# Reshaping a minibinder's interface with sigma-70

The starting design is a 63-residue helical minibinder, and its target comes from the RNA polymerase subunit sigma-70.

Target sequence: MAGKALTRTEVRESLLAGLRARGAECDHDADLVNDYMSLWDAKKKLVTDIRKRGVNYEDVSSVGVPMRKANPSVKELVMVNRQMLSIRRELGLGALGDSEGCDDAL

Starting binder: SNLSKEEKEKAKEIAKRAFKLVHGPGAEMTEEEFERYLSTVEVLMKLGVSEEEIILIVRELFN

Here is the predicted structure of the unmutated complex.
């Protein structure tokens, strides 16, 4: 069973708690946390769009022929997830706020 | 691009595994649920996404 979804504030506090446990020392970490939260916001919108329109949707080509098109939010979600993971690695955290080497998948 | 026969079979296995991770190992998958999971996995495979990353994304989308 999946866990309960965290609020934006809970996500941010989880990151900050992990940094505090590491003895985080610089303002660069704060900038990275802000970047992560911006990506988290984007991720929520992308997930909502994919749930609404699906991974493919019907559209009309430039010549008026019905066709199914790939939802661009899927590729964007992949890229956002990878950037969020990259930030966690730079902060020395796993997806659950742990150090490098946890059993996390972002 | 089109997936090979092997990739399509792998997509089915990934879809079934992801469903059980979202809903529990004893959950039964309807045909509609299977098609939803499968189409998502296939799109991600066409983008070159690894199986582990596919499962993460599918769990996020369908949780």
């Amino acid at each position: 069973m999946a866990g309960k979804a965290l609020t934006r504030t809970e996500v941010r506090e989880s990151l900050l708690a992990g940094l505090r446990a590491r003895g985080a020392e610089c303002d660069h970490d704060a900038d990275l946390v802000n970047d992560y939260m911006s990506l988290w916001d984007a991720k929520k919108k992308l997930v909502t769009d994919i749930r609404k329109r699906g991974v493919n949707y019907e559209d009309v080509s430039s010549v008026g022929v019905p066709m199914r098109k790939a939802n661009p939010s899927v590729k964007e979600l992949v890229m956002v997830n990878r950037q969020m993971l990259s930030i966690r690695r730079e902060l020395g955290l796993g997806a659950l706020g742990d150090s490098e080497g946890c059993d996390d998948a972002l | 691009s089109n997936l090979s026969k092997e990739e399509k079979e792998k997509a089915k296995e990934i879809a079934k595994r992801a469903f059980k991770l979202v809903h529990g190992p004893g959950a039964e998958m309807t045909e509609e649920e299977f098609e939803r999971y499968l189409s998502t996995v296939e799109v991600l495979m066409k983008l070159g996404v690894s199986e582990e990353e596919i499962i993460l994304i599918v769990r996020e989308l369908f949780n």

All structures and effects described here come from computation, not from experiment.

The binder's second helix lays T40, V43, L44 and L47 against target V55, V74 and K75, and V49 in the following loop rests on target V78. From the third helix, L56, I57 and L61 make hydrophobic contacts, while E53 and E60 form salt bridges with target R82 and K43. Each design is made from, and compared with, the best so far, called the template.

## 1. L56I and L61T

Binder L56 rests on target L106, and L61 lies against target V47, I50 and L77. With both replaced, computed binding goes down sharply. I56 has no steady contact, and T61 keeps only I50 and its backbone hydrogen bond to R51. Lost hydrophobic contact at either position could be responsible.

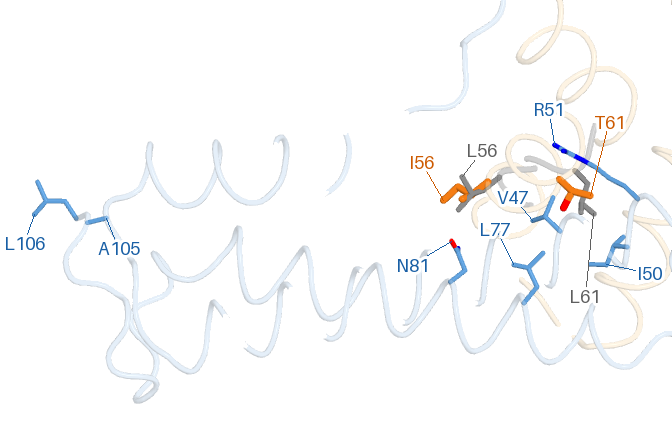
L61T and L56I near target V47, I50, L77 and L106, with old side chains gray, new ones orange and target residues blue. Each close-up shows one of several predicted models, with close polar atoms joined by dashes; some don't hold up in repeat predictions, and the text doesn't count them.

## 2. S39T and E53R

Binder S39 only grazes target V55, while E53 pairs with target R82. Predicted affinity is far lower, and the binder cannot be placed reliably. Putting one arginine opposite another is the likelier culprit, though the changes are not separated.

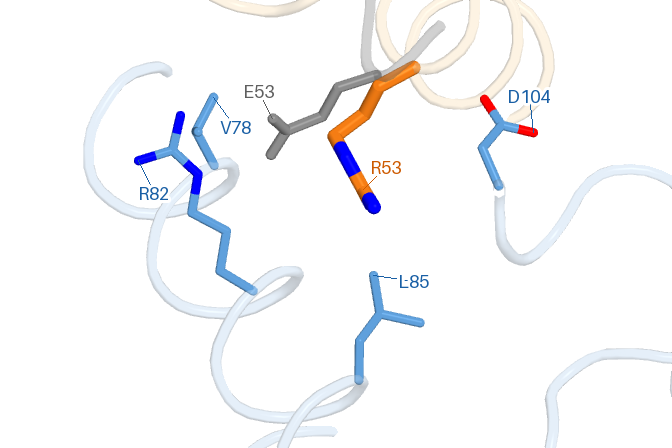
E53R with target V78, R82 and L85.

## 3. L47N, E53D and L61E

These changes replace the binder leucine on target K75, shorten the acid facing R82 and put a charge where L61 meets V47, I50 and L77. The design is predicted to bind much more weakly, with no dependable pose. Burying a carboxylate among hydrocarbons is costly, which may be part of the reason.

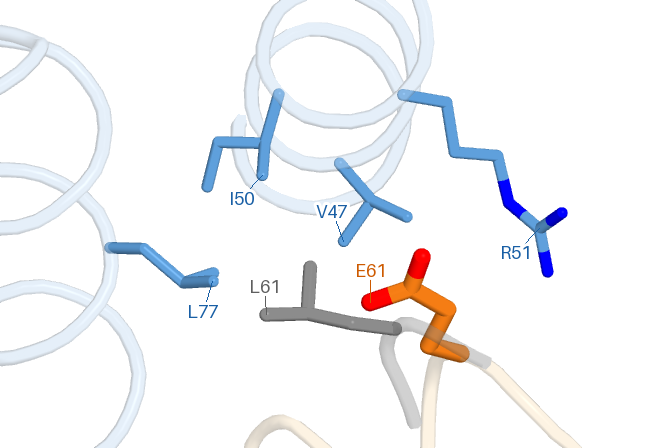
L61E with target V47, I50, R51 and L77.

## 4. I57V and L61A

Both changes trim the binder's third helix, where I57 covers target V78 and L61 the patch around I50. Computed binding goes down steeply, and no convincing complex emerges. The smaller side chains probably leave too much of this hydrophobic surface uncovered.

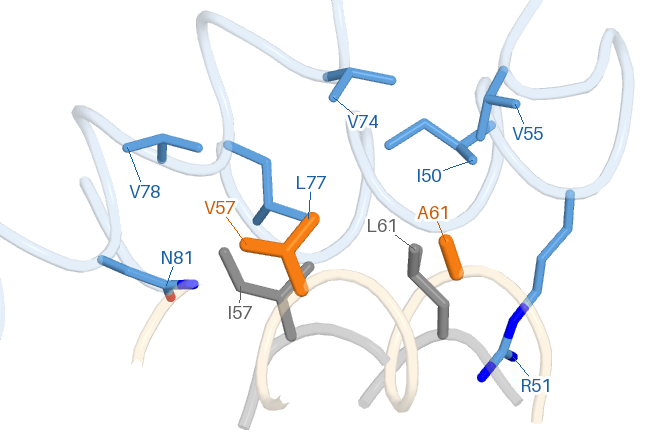
L61A and I57V with target I50, L77 and V78.

## 5. T40Y and N63W

Aromatic rings replace binder T40, which sits on target V55, and the terminal N63, which brushes target R51. Predicted affinity is much lower. Y40 still lies on V55, and W63 only skims G3 and R51. The added bulk gains little, but the contacts do not explain so large a loss.

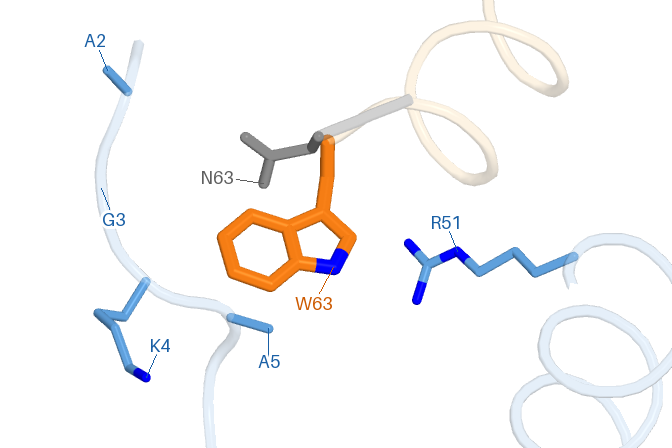
N63W with target G3, K4 and R51.

## 6. V43A and L61I

Binder V43 touches target V55 and V74, and L61 touches V47, I50 and L77. This design is predicted to bind more tightly and becomes the template. A43 keeps V55, I61 keeps I50, L77 and the backbone bond to R51, and binder I57 now reaches L77 too. The helices may seat more comfortably, although neither change can be credited alone.

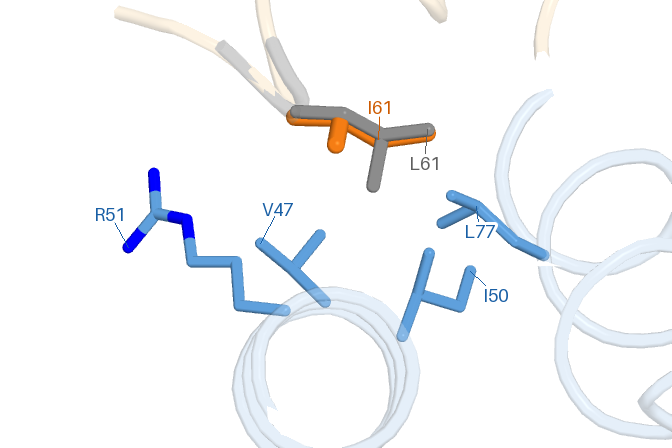
L61I with target V47, I50, R51 and L77.

## 7. T40S and E53R

Binder T40 loses a methyl group beside target V55, and the charge facing target R82 is again reversed. Computed binding goes down a long way. S40 hardly reaches V55. R53 hydrogen-bonds to target N81 and the V78 backbone but sits close to R82, so repulsion in place of a salt bridge plausibly outweighs those bonds.

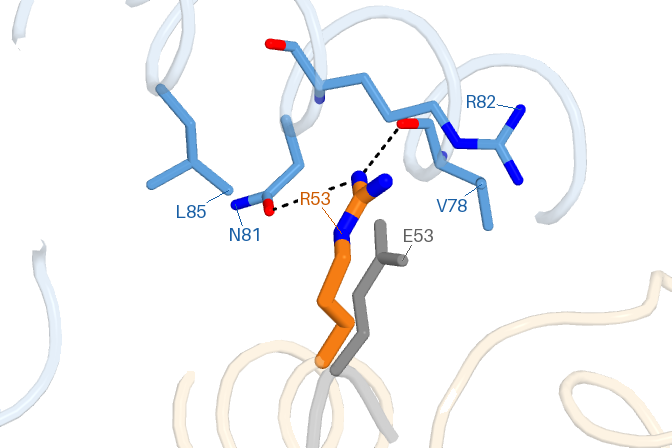
E53R with target V78, N81, R82 and L85.

## 8. L47M, I57N and E60K

In the template, L47 covers target V74 and K75, I57 covers L77 and V78, and E60 pairs with K43. Predicted affinity is far lower. The binder shifts, bringing M47 against target V55, A70 and V74, while N57 and K60 hold nothing steadily. A polar residue on hydrophobic surface and a lysine facing a lysine may both unseat the third helix.

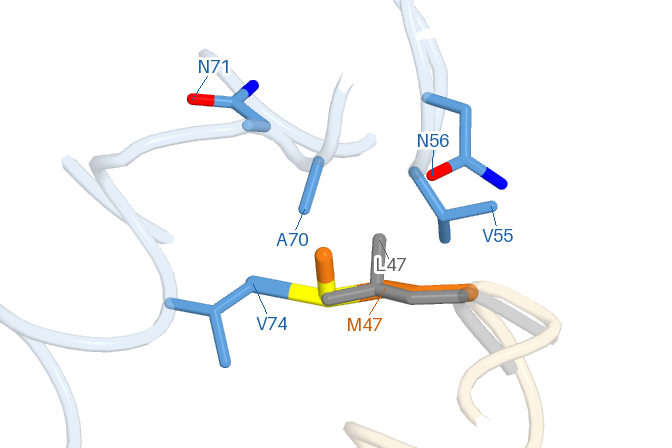
L47M with target V55, N56, A70 and V74, the old binder laid onto the new pose.

## 9. E53P, E60V and I61P

All three changes fall in the binder's third helix, at the residues facing target R82, K43 and I50. The design is predicted to bind far more weakly, and its placement is uncertain. Both salt-bridging acids are gone, and proline, lacking a backbone NH, may distort the helix.

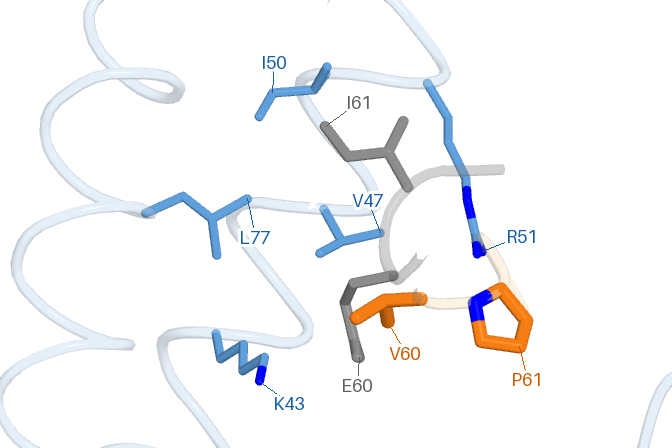
E60V and I61P with target K43, I50 and L77, the variant laid onto the template's pose.

## 10. T40R, V49D and E60W

Charges replace binder T40 and V49, which rest on target V55 and V78, and tryptophan replaces the partner of target K43. Computed binding goes down heavily, leaving no trustworthy pose. Charged groups probably suit those valines poorly, and the large ring may be hard to accommodate.

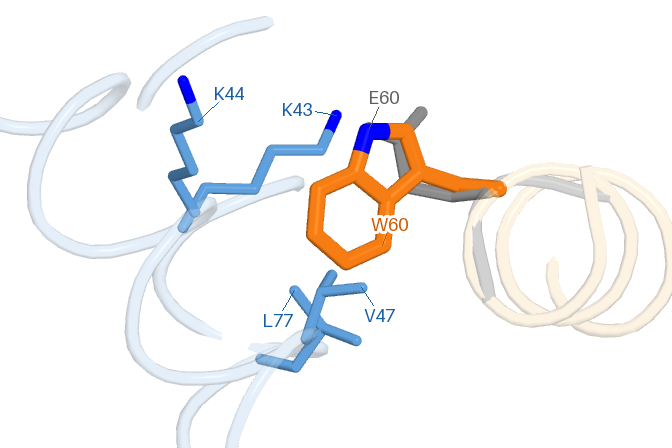
E60W with target K43, V47 and L77, the variant laid onto the template's pose.

## 11. A43Q and I57R

Binder A43 sits on target V55, and I57 on L77 and V78. With longer, polar side chains there, predicted affinity is lower. In a shifted pose, Q43 hydrogen-bonds to target N56 and R57 to target N81. However, R57 gives up V78 and approaches the positive K43, which likely offsets the new bonds.

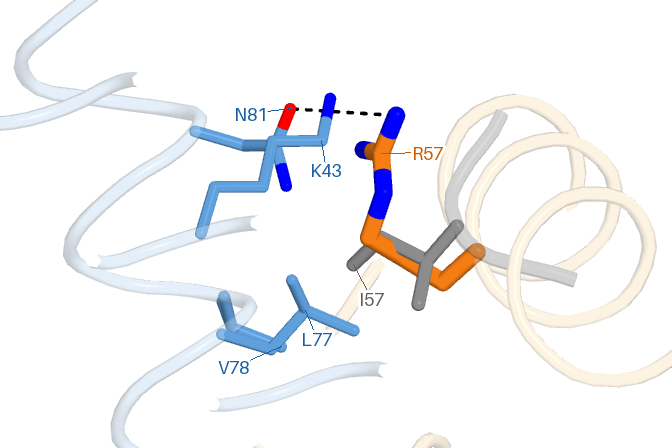
I57R with target K43, L77, V78 and N81.

## 12. S39E, L44V and E60Q

Binder S39 grazes target V55, L44 leans on V74, and E60 pairs with K43. Computed binding goes up, and this design is the new template.

E39 lies on V55, hydrogen-bonds to target N56 and forms a salt bridge with R68. Q60 trades the K43 bridge for hydrogen bonds to target N81 and the L106 backbone, and binder L56 settles against N81 and L106. V44 only brushes V74, and binder I61 loses L77. The new polar contacts probably outweigh the losses, though the three changes cannot be disentangled.

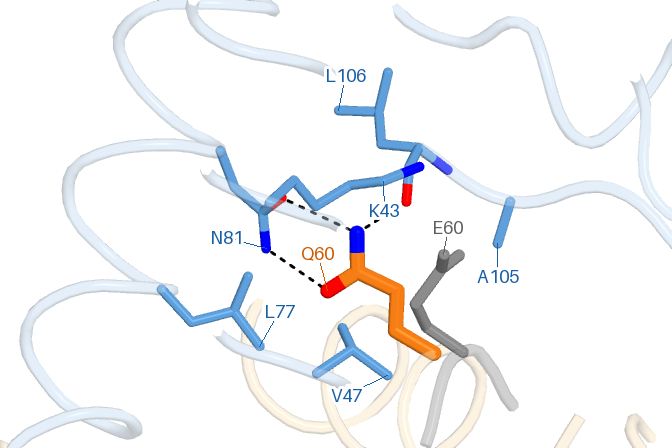
E60Q with target K43, N81 and L106.

## 13. E53P and R59T

Binder E53 bridges to target R82, whereas R59 has no lasting contact. The design is predicted to bind more weakly. Neither new residue engages the target, and binder Q60 loses its bond to the L106 backbone. The missing salt bridge is the simplest explanation, perhaps compounded by proline in a helix.

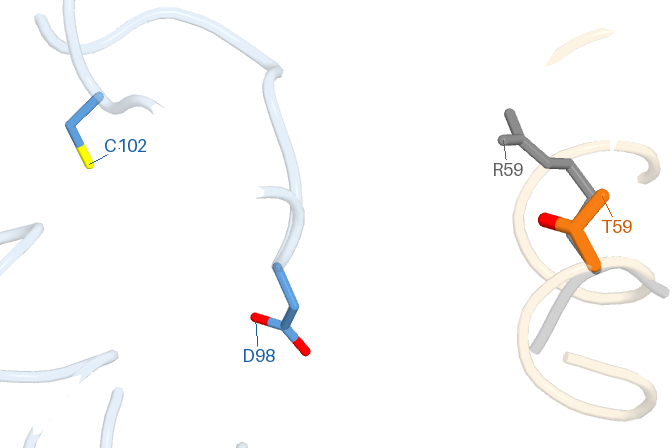
R59T with target D98 and C102.

## 14. T40V and N63Q

Binder T40 rests on target V55, and the backbone of N63 hydrogen-bonds to target R51. Predicted affinity is about the same, so the template stays. V40 still covers V55, suggesting that threonine's hydroxyl is dispensable. Q63 merely skims R51, and Q60 loses its L106 backbone bond, at no evident net cost.

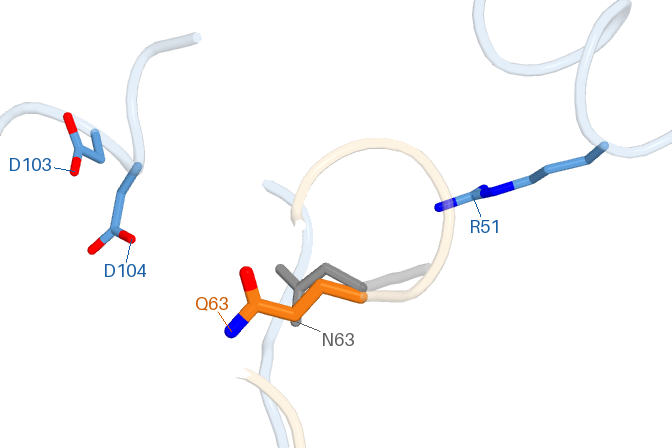
N63Q with target R51, D103 and D104.

## 15. E53Q, L56V and R59K

These changes neutralize the partner of target R82, shorten the binder leucine lying on N81, A105 and L106, and swap the non-contacting R59. Computed binding goes down sharply. The pose moves, leaving Q53 just grazing R82 and L85, V56 hardly reaching N81, and binder V49 off V78. Lost charge and lost reach probably both contribute.

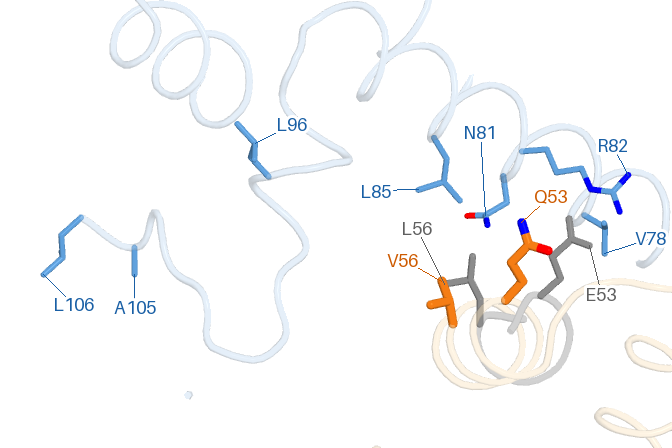
L56V and E53Q with target N81, R82, L85 and L106.

## 16. V44I, L56M and Q60L

Binder V44 brushes target V74, while L56 and Q60 both engage N81 and L106. Predicted affinity is essentially unchanged, and the template is kept. I44 stays peripheral, M56 turns to target L85, and L60 lies against K43 and N81. New packing seems to compensate for the glutamine's hydrogen bonds.

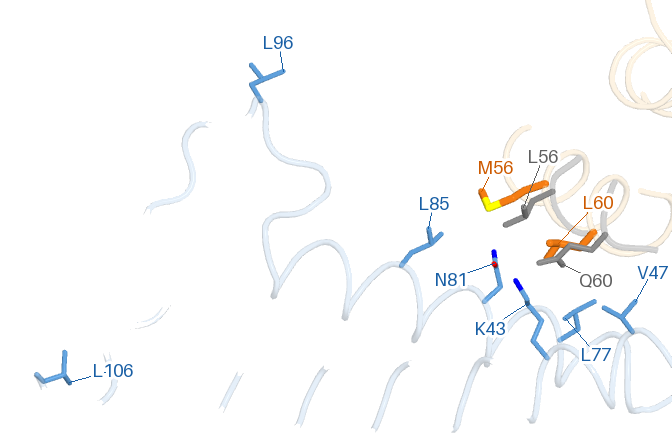
Q60L and L56M with target K43, N81, L85 and L106.

## 17. L56Y and I57L

Binder L56 lies on target N81, A105 and L106, and I57 on L77 and V78. The design is predicted to bind more weakly. Both replacements keep those contacts, and Y56 adds a hydrogen bond to target K43, but binder Q60 loses its bonds to N81 and L106. Since design 16 tolerates that loss, the contacts do not fully explain the decline.

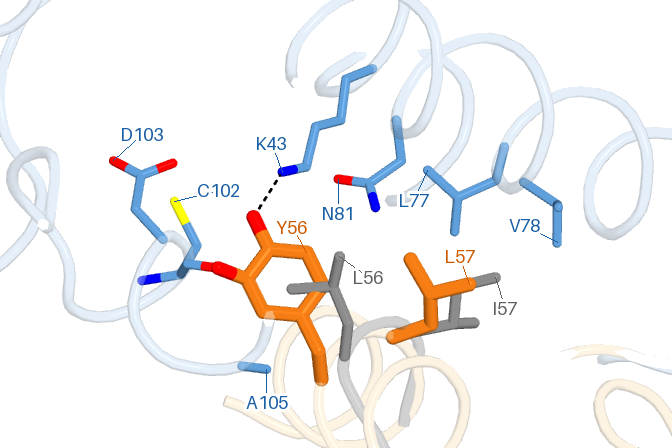
L56Y and I57L with target K43, L77, V78 and N81.

## 18. E13A, T40V and V49A

Binder E13, in the first helix, has no steady contact, while T40 touches target V55 and V49 touches V78. Computed binding holds about level, and the changes are not carried forward. V40 again covers V55. A49 leaves V78, a contact that seems expendable, perhaps because binder I57 also covers that valine.

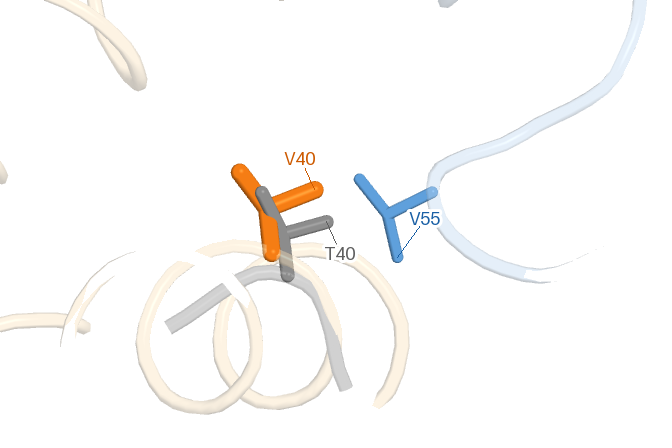
T40V with target V55.

## 19. R59M and I61V

Binder R59 makes no steady contact, and I61 rests on target I50. Predicted affinity stays much the same, as does the template. M59 is likewise unengaged, and V61 keeps I50 and the backbone bond to R51. In this setting, valine appears to supply enough hydrophobic surface.

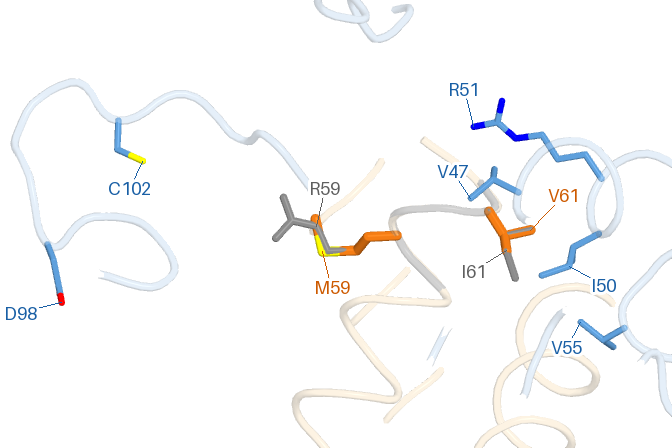
I61V and R59M with target I50, R51 and D98.

## What this target wants from a binder

The best is design 12, which carries S39E, V43A, L44V, E60Q and L61I. Its interface is confidently modelled, and its predicted affinity is far higher than that of the start.

Final binder: SNLSKEEKEKAKEIAKRAFKLVHGPGAEMTEEEFERYLETVEAVMKLGVSEEEIILIVRQIFN

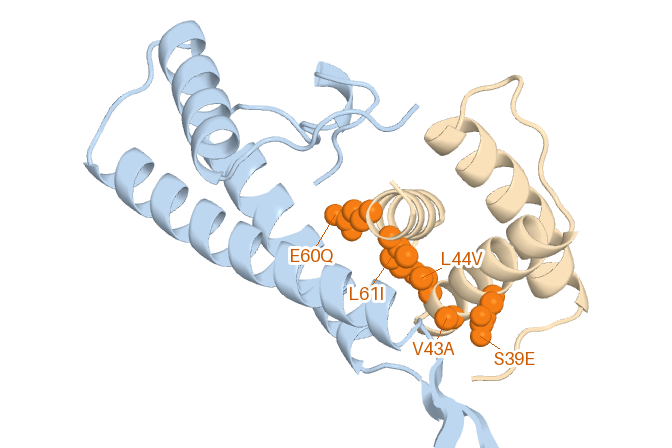
The final complex, with the target pale blue, the binder pale orange and side chains that differ from the start as orange spheres.

The predictions favor a hydrophobic center on the binder's third helix: isoleucine at 57 over target L77 and V78, isoleucine or valine at 61 on I50, and leucine or possibly methionine at 56. On the second helix, they favor threonine or valine at 40 and a small alanine at 43 against target V55, with leucine at 47 on V74 and K75.

Around this center, the preferred residues are glutamate at 53 opposite target R82 and glutamate at 39 reaching N56 and R68. Binder position 60 can use glutamine for hydrogen bonds or leucine for packing, and 44 and 59 appear more forgiving. Because changes always came in groups, these preferences are inferences.

Every design replacing binder E53 or I57 has lower predicted affinity. The predictions also argue against positive charges near target K43 or R82, polar or very small side chains at binder position 61, prolines in the third helix and bulky aromatics at the interface.